# Designing a nanobody against an actinomycete protein

The target is a protein from Actinomycetota described as often found in actinomycetes clustered with signal peptidase and/or RNaseHII.

Target sequence: MSAYDIEAYENEQQLELYHEYRDVVGLFNFVVETERRFYLANYADVQMHQSAAGDIYFEVVMDDVWVWDIYRPSRFVKRVRVVTFKDVNVEELNKPEIEMPPSQV

Starting nanobody, numbered sequentially along the chain: EVQLVESGGGLVQAGGSLRLSCAASGFIDDTIFEGWYRQAPGKQRVVVASISSSGYTYYPDSVKGRFTISRDNAKNTVYLQMNSLKPEDTAVYYCAKIGFSGGKLVTHWGQGTQVTVSS

In silico complex, binder last:
Amino acid sequence: MSAYDIEAYENEQQLELYHEYRDVVGLFNFVVETERRFYLANYADVQMHQSAAGDIYFEVVMDDVWVWDIYRPSRFVKRVRVVTFKDVNVEELNKPEIEMPPSQV
Amino acid sequence: EVQLVESGGGLVQAGGSLRLSCAASGFIDDTIFEGWYRQAPGKQRVVVASISSSGYTYYPDSVKGRFTISRDNAKNTVYLQMNSLKPEDTAVYYCAKIGFSGGKLVTHWGQGTQVTVSS
Repeated sequence: MSAYDIEAYENEQQLELYHEYRDVVGLFNFVVETERRFYLANYADVQMHQSAAGDIYFEVVMDDVWVWDIYRPSRFVKRVRVVTFKDVNVEELNKPEIEMPPSQV
Repeated sequence: EVQLVESGGGLVQAGGSLRLSCAASGFIDDTIFEGWYRQAPGKQRVVVASISSSGYTYYPDSVKGRFTISRDNAKNTVYLQMNSLKPEDTAVYYCAKIGFSGGKLVTHWGQGTQVTVSS
């Protein structure tokens, strides 16, 4: 498989993932970003912890999660737990009163 | 093949109530969301209630407090209780299930049931 074939495959998967994102984003309450991944979730809880050595880290627990990852066979995961020493961004999504229906693909 | 069948639509006077049912048959690997949508003539189909696999619900402001979605997993049936109905609620109501089929995210739609609210 050539480098061109790998790049073309990844571009096609990113486009498909973007379309999936558009179809589902209106069903979720939160965006959660960690250094590793972008998530959509219906529940998000962030807890700050301190290790025995004094280092600050975060535990993020999410329910009904959609994960932006082209290499996953499934982007929907019932629950995700992330532990990170990096910043975590959590944003509550504004849902329009009238939404476009999900795609019928 | 998954099939969704809505029932419970009809004609009702303003201020009245209806309960819609959505019975599912066939195999769905994982249901992520179940919901009710409505479409008035010449308008886009829009969500009026949804429930996640974990039980989190969503309602737009236009129906919040009047509509309630619920699920009976034993009967594989989702309900929409519609109270204090207004003429503006007149539409074809569709149930939907979003889930995995063969490893892909798929939306399944019912055929729709007419709800007509007279003033």

All structures and effects on binding here are computed, not measured, and reflect how a structure prediction model judges each interface.

## CDR1 and CDR3

What happens when the starting nanobody, our first parent, takes the mutations F33->I, V106->Y and T107->L? Its F33 rests on target L27, F28 and N42, and V106 grazes target V105. T107 lies against target P102 and hydrogen-bonds to the backbone of target S103.

Result: Predicted affinity is lower, and the parent stays. The variant cannot be placed reliably on the target, so its contacts are unknown. Losing the aromatic ring or the threonine hydroxyl could each be costly.

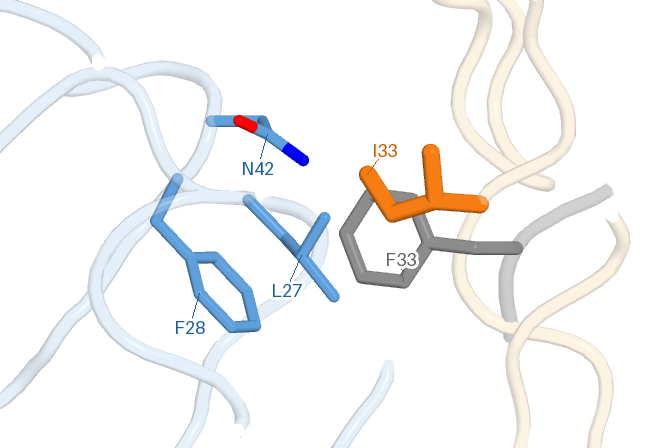
F33->I is shown beside target L27, F28 and N42, with the old side chain gray, the new one orange and the target's residues blue. These views use one predicted model apiece and draw its polar contacts as dashes; the text follows the consensus of the predictions, so the two can differ.

What about F33->S, K104->G and V106->I? Binder F33 covers target L27, F28 and N42, while K104 has no lasting partner and V106 only brushes the target.

Result: The modelled interaction gets weaker, with no dependable pose. Serine is small and polar, and probably leaves the target's leucine and phenylalanine uncovered.

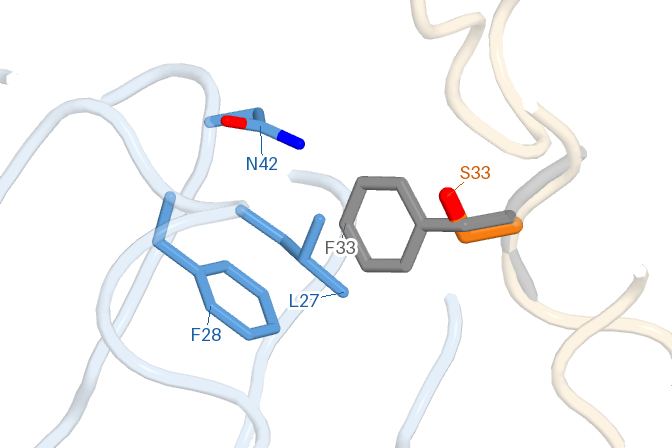
F33->S is overlaid on the parent's pose near target L27, F28 and N42.

How does the binder fare with F33->Y, V106->Q and T107->L? The ring facing target L27, F28 and N42 gains a hydroxyl, the residue skimming target V105 turns polar, and the one at target P102 and S103 turns nonpolar.

Result: Predicted affinity falls, and the pose is uncertain. Leucine's side chain cannot hydrogen-bond as threonine's can, and the ring's added hydroxyl may suit its site poorly.

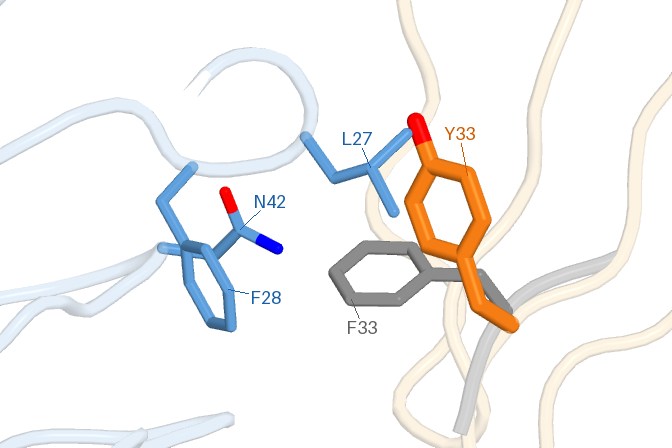
F33->Y is laid onto the parent's pose beside target L27, F28 and N42.

Suppose the mutations are I32->S, F33->K and F100->L: what follows? Binder I32 and F100 both lean on target F76, F100 also meets target S74, and F33 sits on target L27, F28 and N42.

Result: The modelled interaction is weaker, and no clear placement emerges. Replacing nonpolar CDR1 residues with polar and charged ones, while removing a CDR3 ring, plausibly strips away hydrophobic packing.

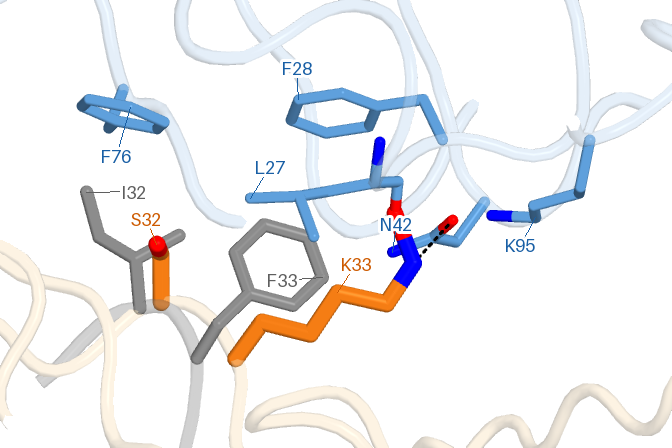
F33->K and I32->S appear with target L27, F28, N42 and F76.

## CDR2 and the surface around target D64 and N29

What do S54->K, G103->A and T107->N do together? Binder S54 hydrogen-bonds to target D64, G103 just reaches target P73, and T107 engages target P102 and S103.

Result: Predicted affinity drops. Lysine near an aspartate sounds attractive, but opposite charges also need suitable geometry. With no trustworthy pose, the contacts cannot explain this loss.

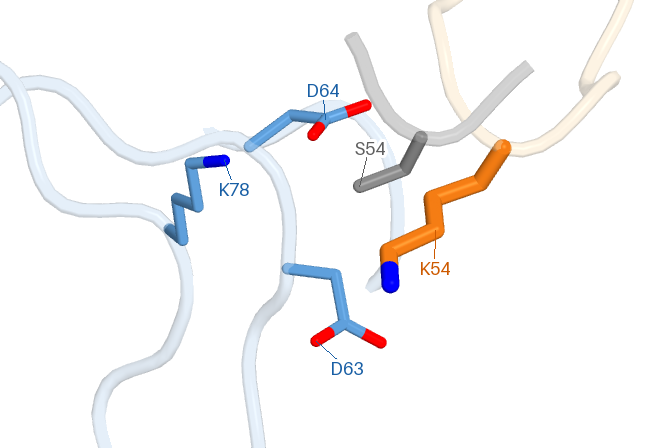
S54->K is shown with target D63, D64 and K78.

Does S53->E alone make a difference? The binder's serine makes only a glancing contact with target D64.

Result: Predicted affinity is about the same, so the parent is kept. E53 merely grazes target K78, which suggests that it is too peripheral for a useful charge pair.

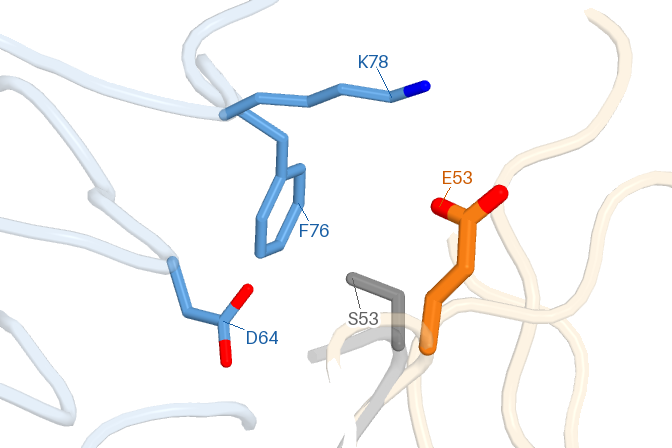
S53->E is shown near target D64, F76 and K78.

And if S53->E comes with Y58->R and S101->G? Binder Y58 lies against target K95 and hydrogen-bonds to the backbone of target P96. S53 brushes target D64, and S101 has no regular partner.

Result: The modelled interaction gets stronger, and this variant becomes the parent. In a shifted pose, R58 hydrogen-bonds to the backbone of target G26 and F28 and lies along target G26 through N29 and K95. Binder R38 gains a salt bridge to target E97, which is no longer close to the like charge of binder D61. Neither E53 nor G101 holds on to the target, so arginine's reach and hydrogen-bond donors are a plausible explanation, though it is not tested alone.

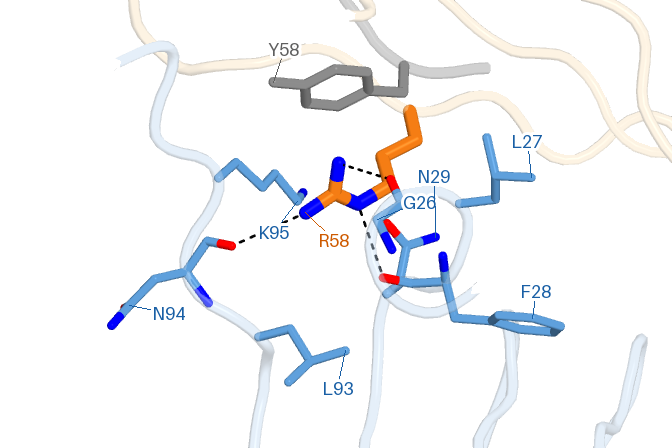
Y58->R is shown with target G26, L27, F28, N29 and K95.

How does this parent respond to F33->W, S54->T and R58->T? Its F33 covers target L27 and F28, S54 bonds to target D64, and R58 spans target G26 through N29 and K95.

Result: Predicted affinity is lower. W33 adds contacts with target D64, F76 and the L27 backbone, and T54 keeps the bond to D64. T58 bonds to target N29 and touches K95, but lacks arginine's backbone bonds. That loss, or the bulk of tryptophan, may outweigh the additions.

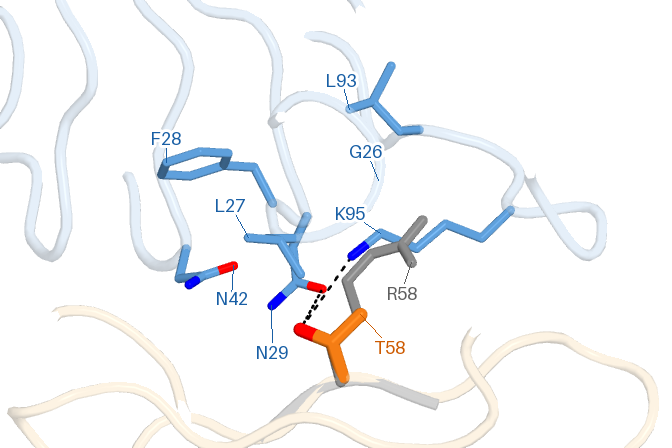
R58->T appears beside target G26, F28, N29 and K95.

What would you expect from Y56->L, R58->W and F100->I? Binder Y56 nestles against target N42, Y43, D63 and D64, hydrogen-bonding to D63. R58 holds the backbone of target G26 and F28, and F100 rests on target S74, R75 and F76.

Result: The modelled interaction becomes far weaker, with no reliable pose. Giving up the rings at 56 and 100 along with the arginine probably undermines several anchors at once.

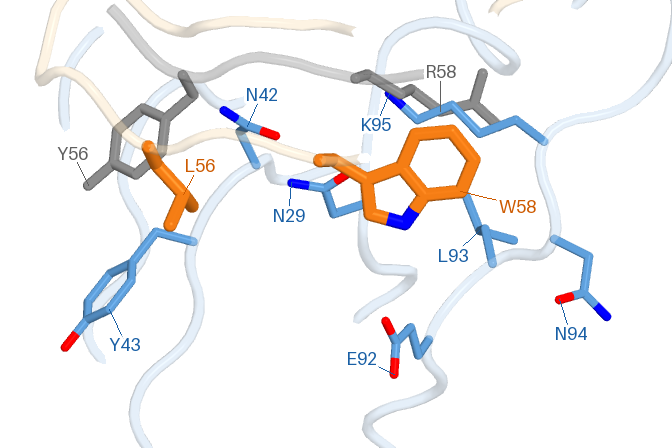
R58->W and Y56->L are shown with target N29, N42, Y43 and K95.

Where do S52->K, R58->Y and F100->E lead? Binder S52 hydrogen-bonds to target D64, R58 runs along target G26 through N29, and F100 covers target S74 through F76.

Result: Predicted affinity hardly changes, and the parent stays. The variant docks differently: K52 forms a salt bridge with target D64, Y58 moves onto target N42, Y43, D63 and D64, and E100 finds no stable partner. The new contacts seem to offset the lost ones, so a similar outcome can conceal a different interface.

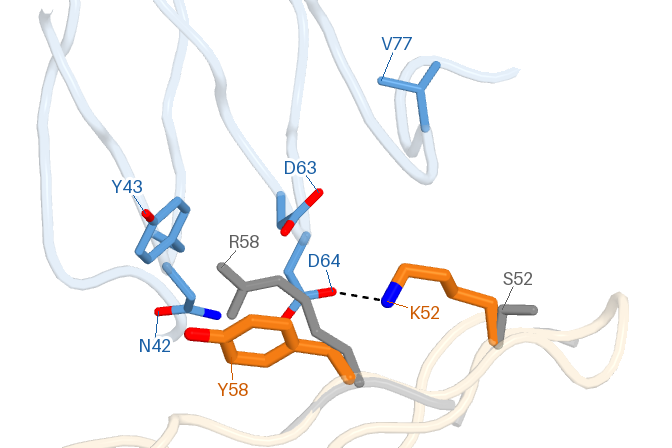
R58->Y and S52->K are shown with target N42, Y43, D63 and D64, the parent overlaid on the new pose.

What if R58->Y comes with F33->K and E53->S? In the parent, R58 bonds to the backbone of target G26 and F28, F33 sits on target L27 and F28, and E53 has no persistent contact.

Result: The modelled interaction weakens, and the variant's placement is unclear. A charge on the nonpolar patch and the loss of arginine's bonds are both reasonable suspects.

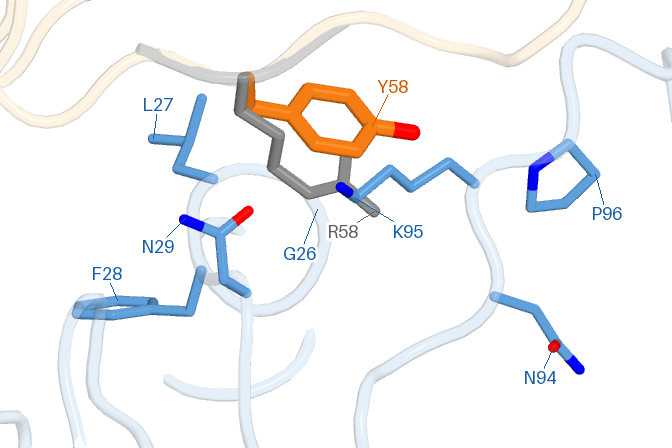
R58->Y is superimposed on the parent's pose with target G26, F28, N29 and K95.

What does S54->Q do by itself? The binder's serine hydrogen-bonds to target D64, and glutamine carries its polar group farther from the backbone.

Result: Predicted affinity is higher, and the variant is the new parent. Q54 lies against target K78 and hydrogen-bonds to its backbone. This mutation earns the credit alone, most likely because it reaches a partner that serine cannot.

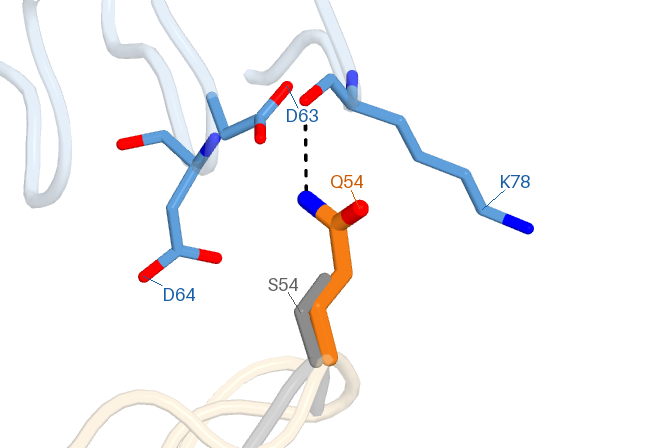
S54->Q is shown with target D63, D64 and K78.

## The patch at target L27 and F28

What is the effect of F33->Y on its own? Binder F33 presses on target L27 and F28, and the mutation adds just a hydroxyl.

Result: Predicted affinity is far lower. Y33 keeps those contacts and gains hydrogen bonds to target N42 and the L27 backbone. Elsewhere, however, binder R38 loses its salt bridge to target E97, R58 its packing against target F28, and D61 its backbone bond to target K95. Accommodating the hydroxyl may nudge the whole binder out of position, costing more than the new bonds return.

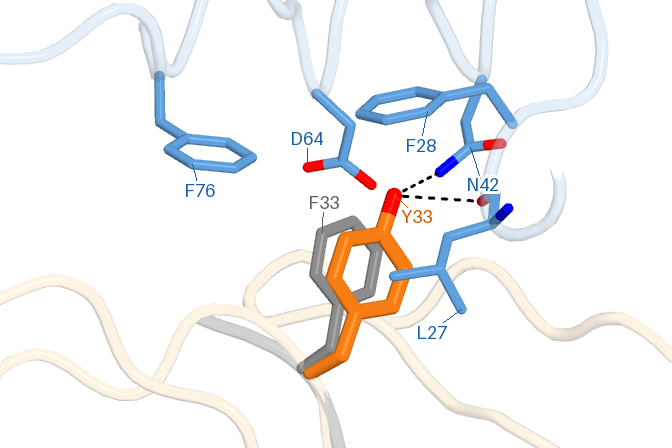
F33->Y appears among target L27, F28, N42, D64 and F76.

How do R58->N, K104->G and V106->I play out? Binder R58 bonds to the backbone of target G26 and F28 and also touches L27, N29 and K95. Binder K104 and V106 have no consistent partners.

Result: The modelled interaction gets stronger, and all three mutations pass into the parent. N58 rests on target L27 and F28 and hydrogen-bonds to N29 and K95. G104 skims target E20, while I106 remains unengaged. Binder F33 gains target F76, and F100 trades target S74 and R75 for V24 and W66. Glycine may let CDR3 settle onto this more hydrophobic surface, but its share cannot be separated from those of the other mutations.

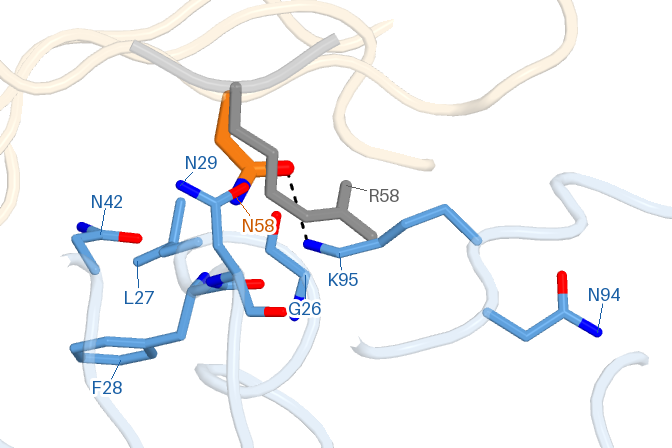
R58->N is shown with target L27, F28, N29 and K95.

## CDR2 at target Y43 and D63

What comes of S50->P, Y56->E and N58->D? Binder S50 grazes target L27, Y56 lies on target N42, Y43 and D63, and N58 bonds to target N29 and K95.

Result: Predicted affinity falls steeply, and no convincing pose is found. The added negative charge may be repelled by target D63 and D64, and proline could distort the binder's strand.

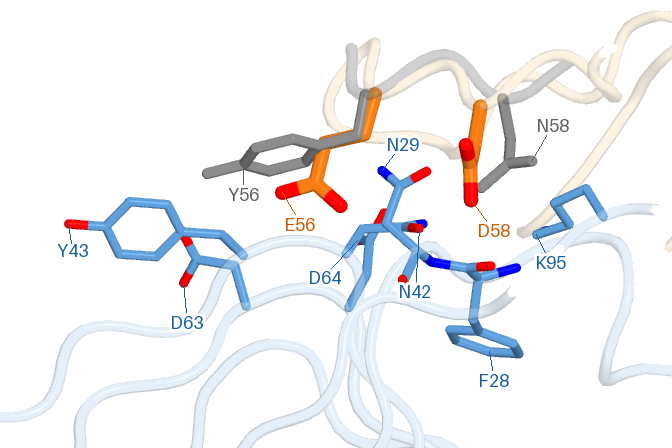
N58->D and Y56->E are laid onto the parent's pose near target N29, Y43, D63, D64 and K95.

How about F33->I, Q54->R and Y56->R? Binder F33 now covers target L27, F28 and F76. Q54 bonds to target D64 as well as the K78 backbone, and Y56 meets target N42, Y43 and D63.

Result: The modelled interaction is much weaker, with no pose firm enough to read. Any attraction between the arginines and the target's aspartates apparently fails to replace the fit of the rings and the glutamine.

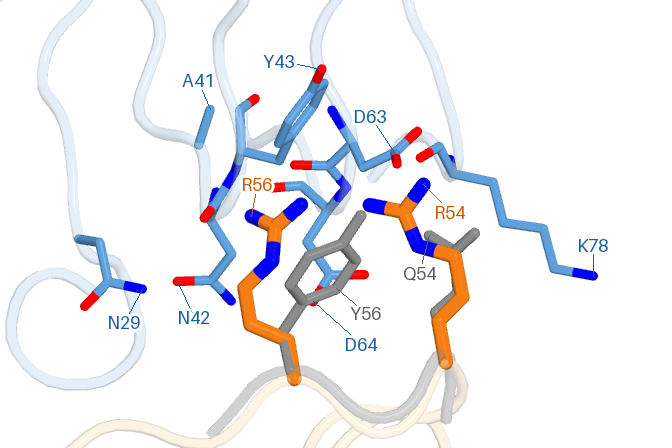
Y56->R and Q54->R are overlaid on the parent's pose with target N42, Y43, D63, D64 and K78.

What does Y56->F change? It removes the hydroxyl from a binder tyrosine that rests on target N42, Y43 and D63 and hydrogen-bonds to D63.

Result: Predicted affinity is essentially unchanged, and the parent keeps Y56. F56 loses the hydrogen bond but covers the same residues plus target D64, suggesting that the ring does most of the work.

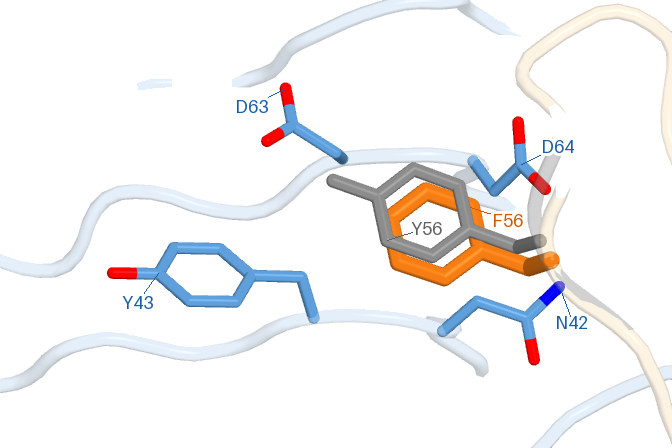
Y56->F is shown against target N42, Y43, D63 and D64.

## The whole interface

The best design carries S53->E, S54->Q, Y58->N, S101->G, K104->G and V106->I. Its predicted affinity is far higher than that of the starting nanobody, and its interface is modelled with confidence.

Final sequence: EVQLVESGGGLVQAGGSLRLSCAASGFIDDTIFEGWYRQAPGKQRVVVASISEQGYTNYPDSVKGRFTISRDNAKNTVYLQMNSLKPEDTAVYYCAKIGFGGGGLITHWGQGTQVTVSS

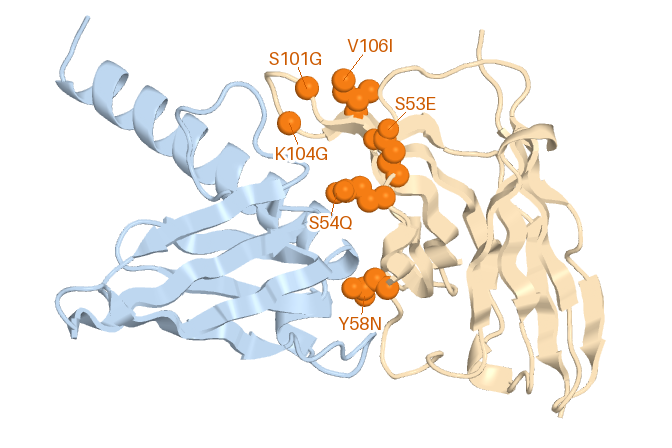
The final complex has the target in pale blue, the binder in pale orange and the side chains that differ from the start as orange spheres.

The predictions favor a hydrophobic center, with binder F33 on target L27, F28 and F76, and binder F100 on target V24, W66 and F76, supported by binder I32, I98 and L105. They also favor an aromatic ring at binder position 56, where tyrosine and phenylalanine serve about equally.

Around that center, they favor neutral hydrogen-bonding side chains of suitable length: serine at 52 for target D64, glutamine at 54 for target D64 and the K78 backbone, and asparagine at 58 for target N29 and K95. Arginine also appears workable at 58, though both choices there are tested only alongside other mutations. The binder's framework contributes too, with R38 pairing with target E97 and D61 bonding to the backbone of target K95.

The clearest thing to avoid, by these predictions, is tyrosine at binder position 33, and every other variant that replaces F33 also loses ground. Mixed variants warn, less directly, against a positive charge at 54, a nonaromatic residue at 56, and combining proline at 50 with acidic residues at 56 and 58.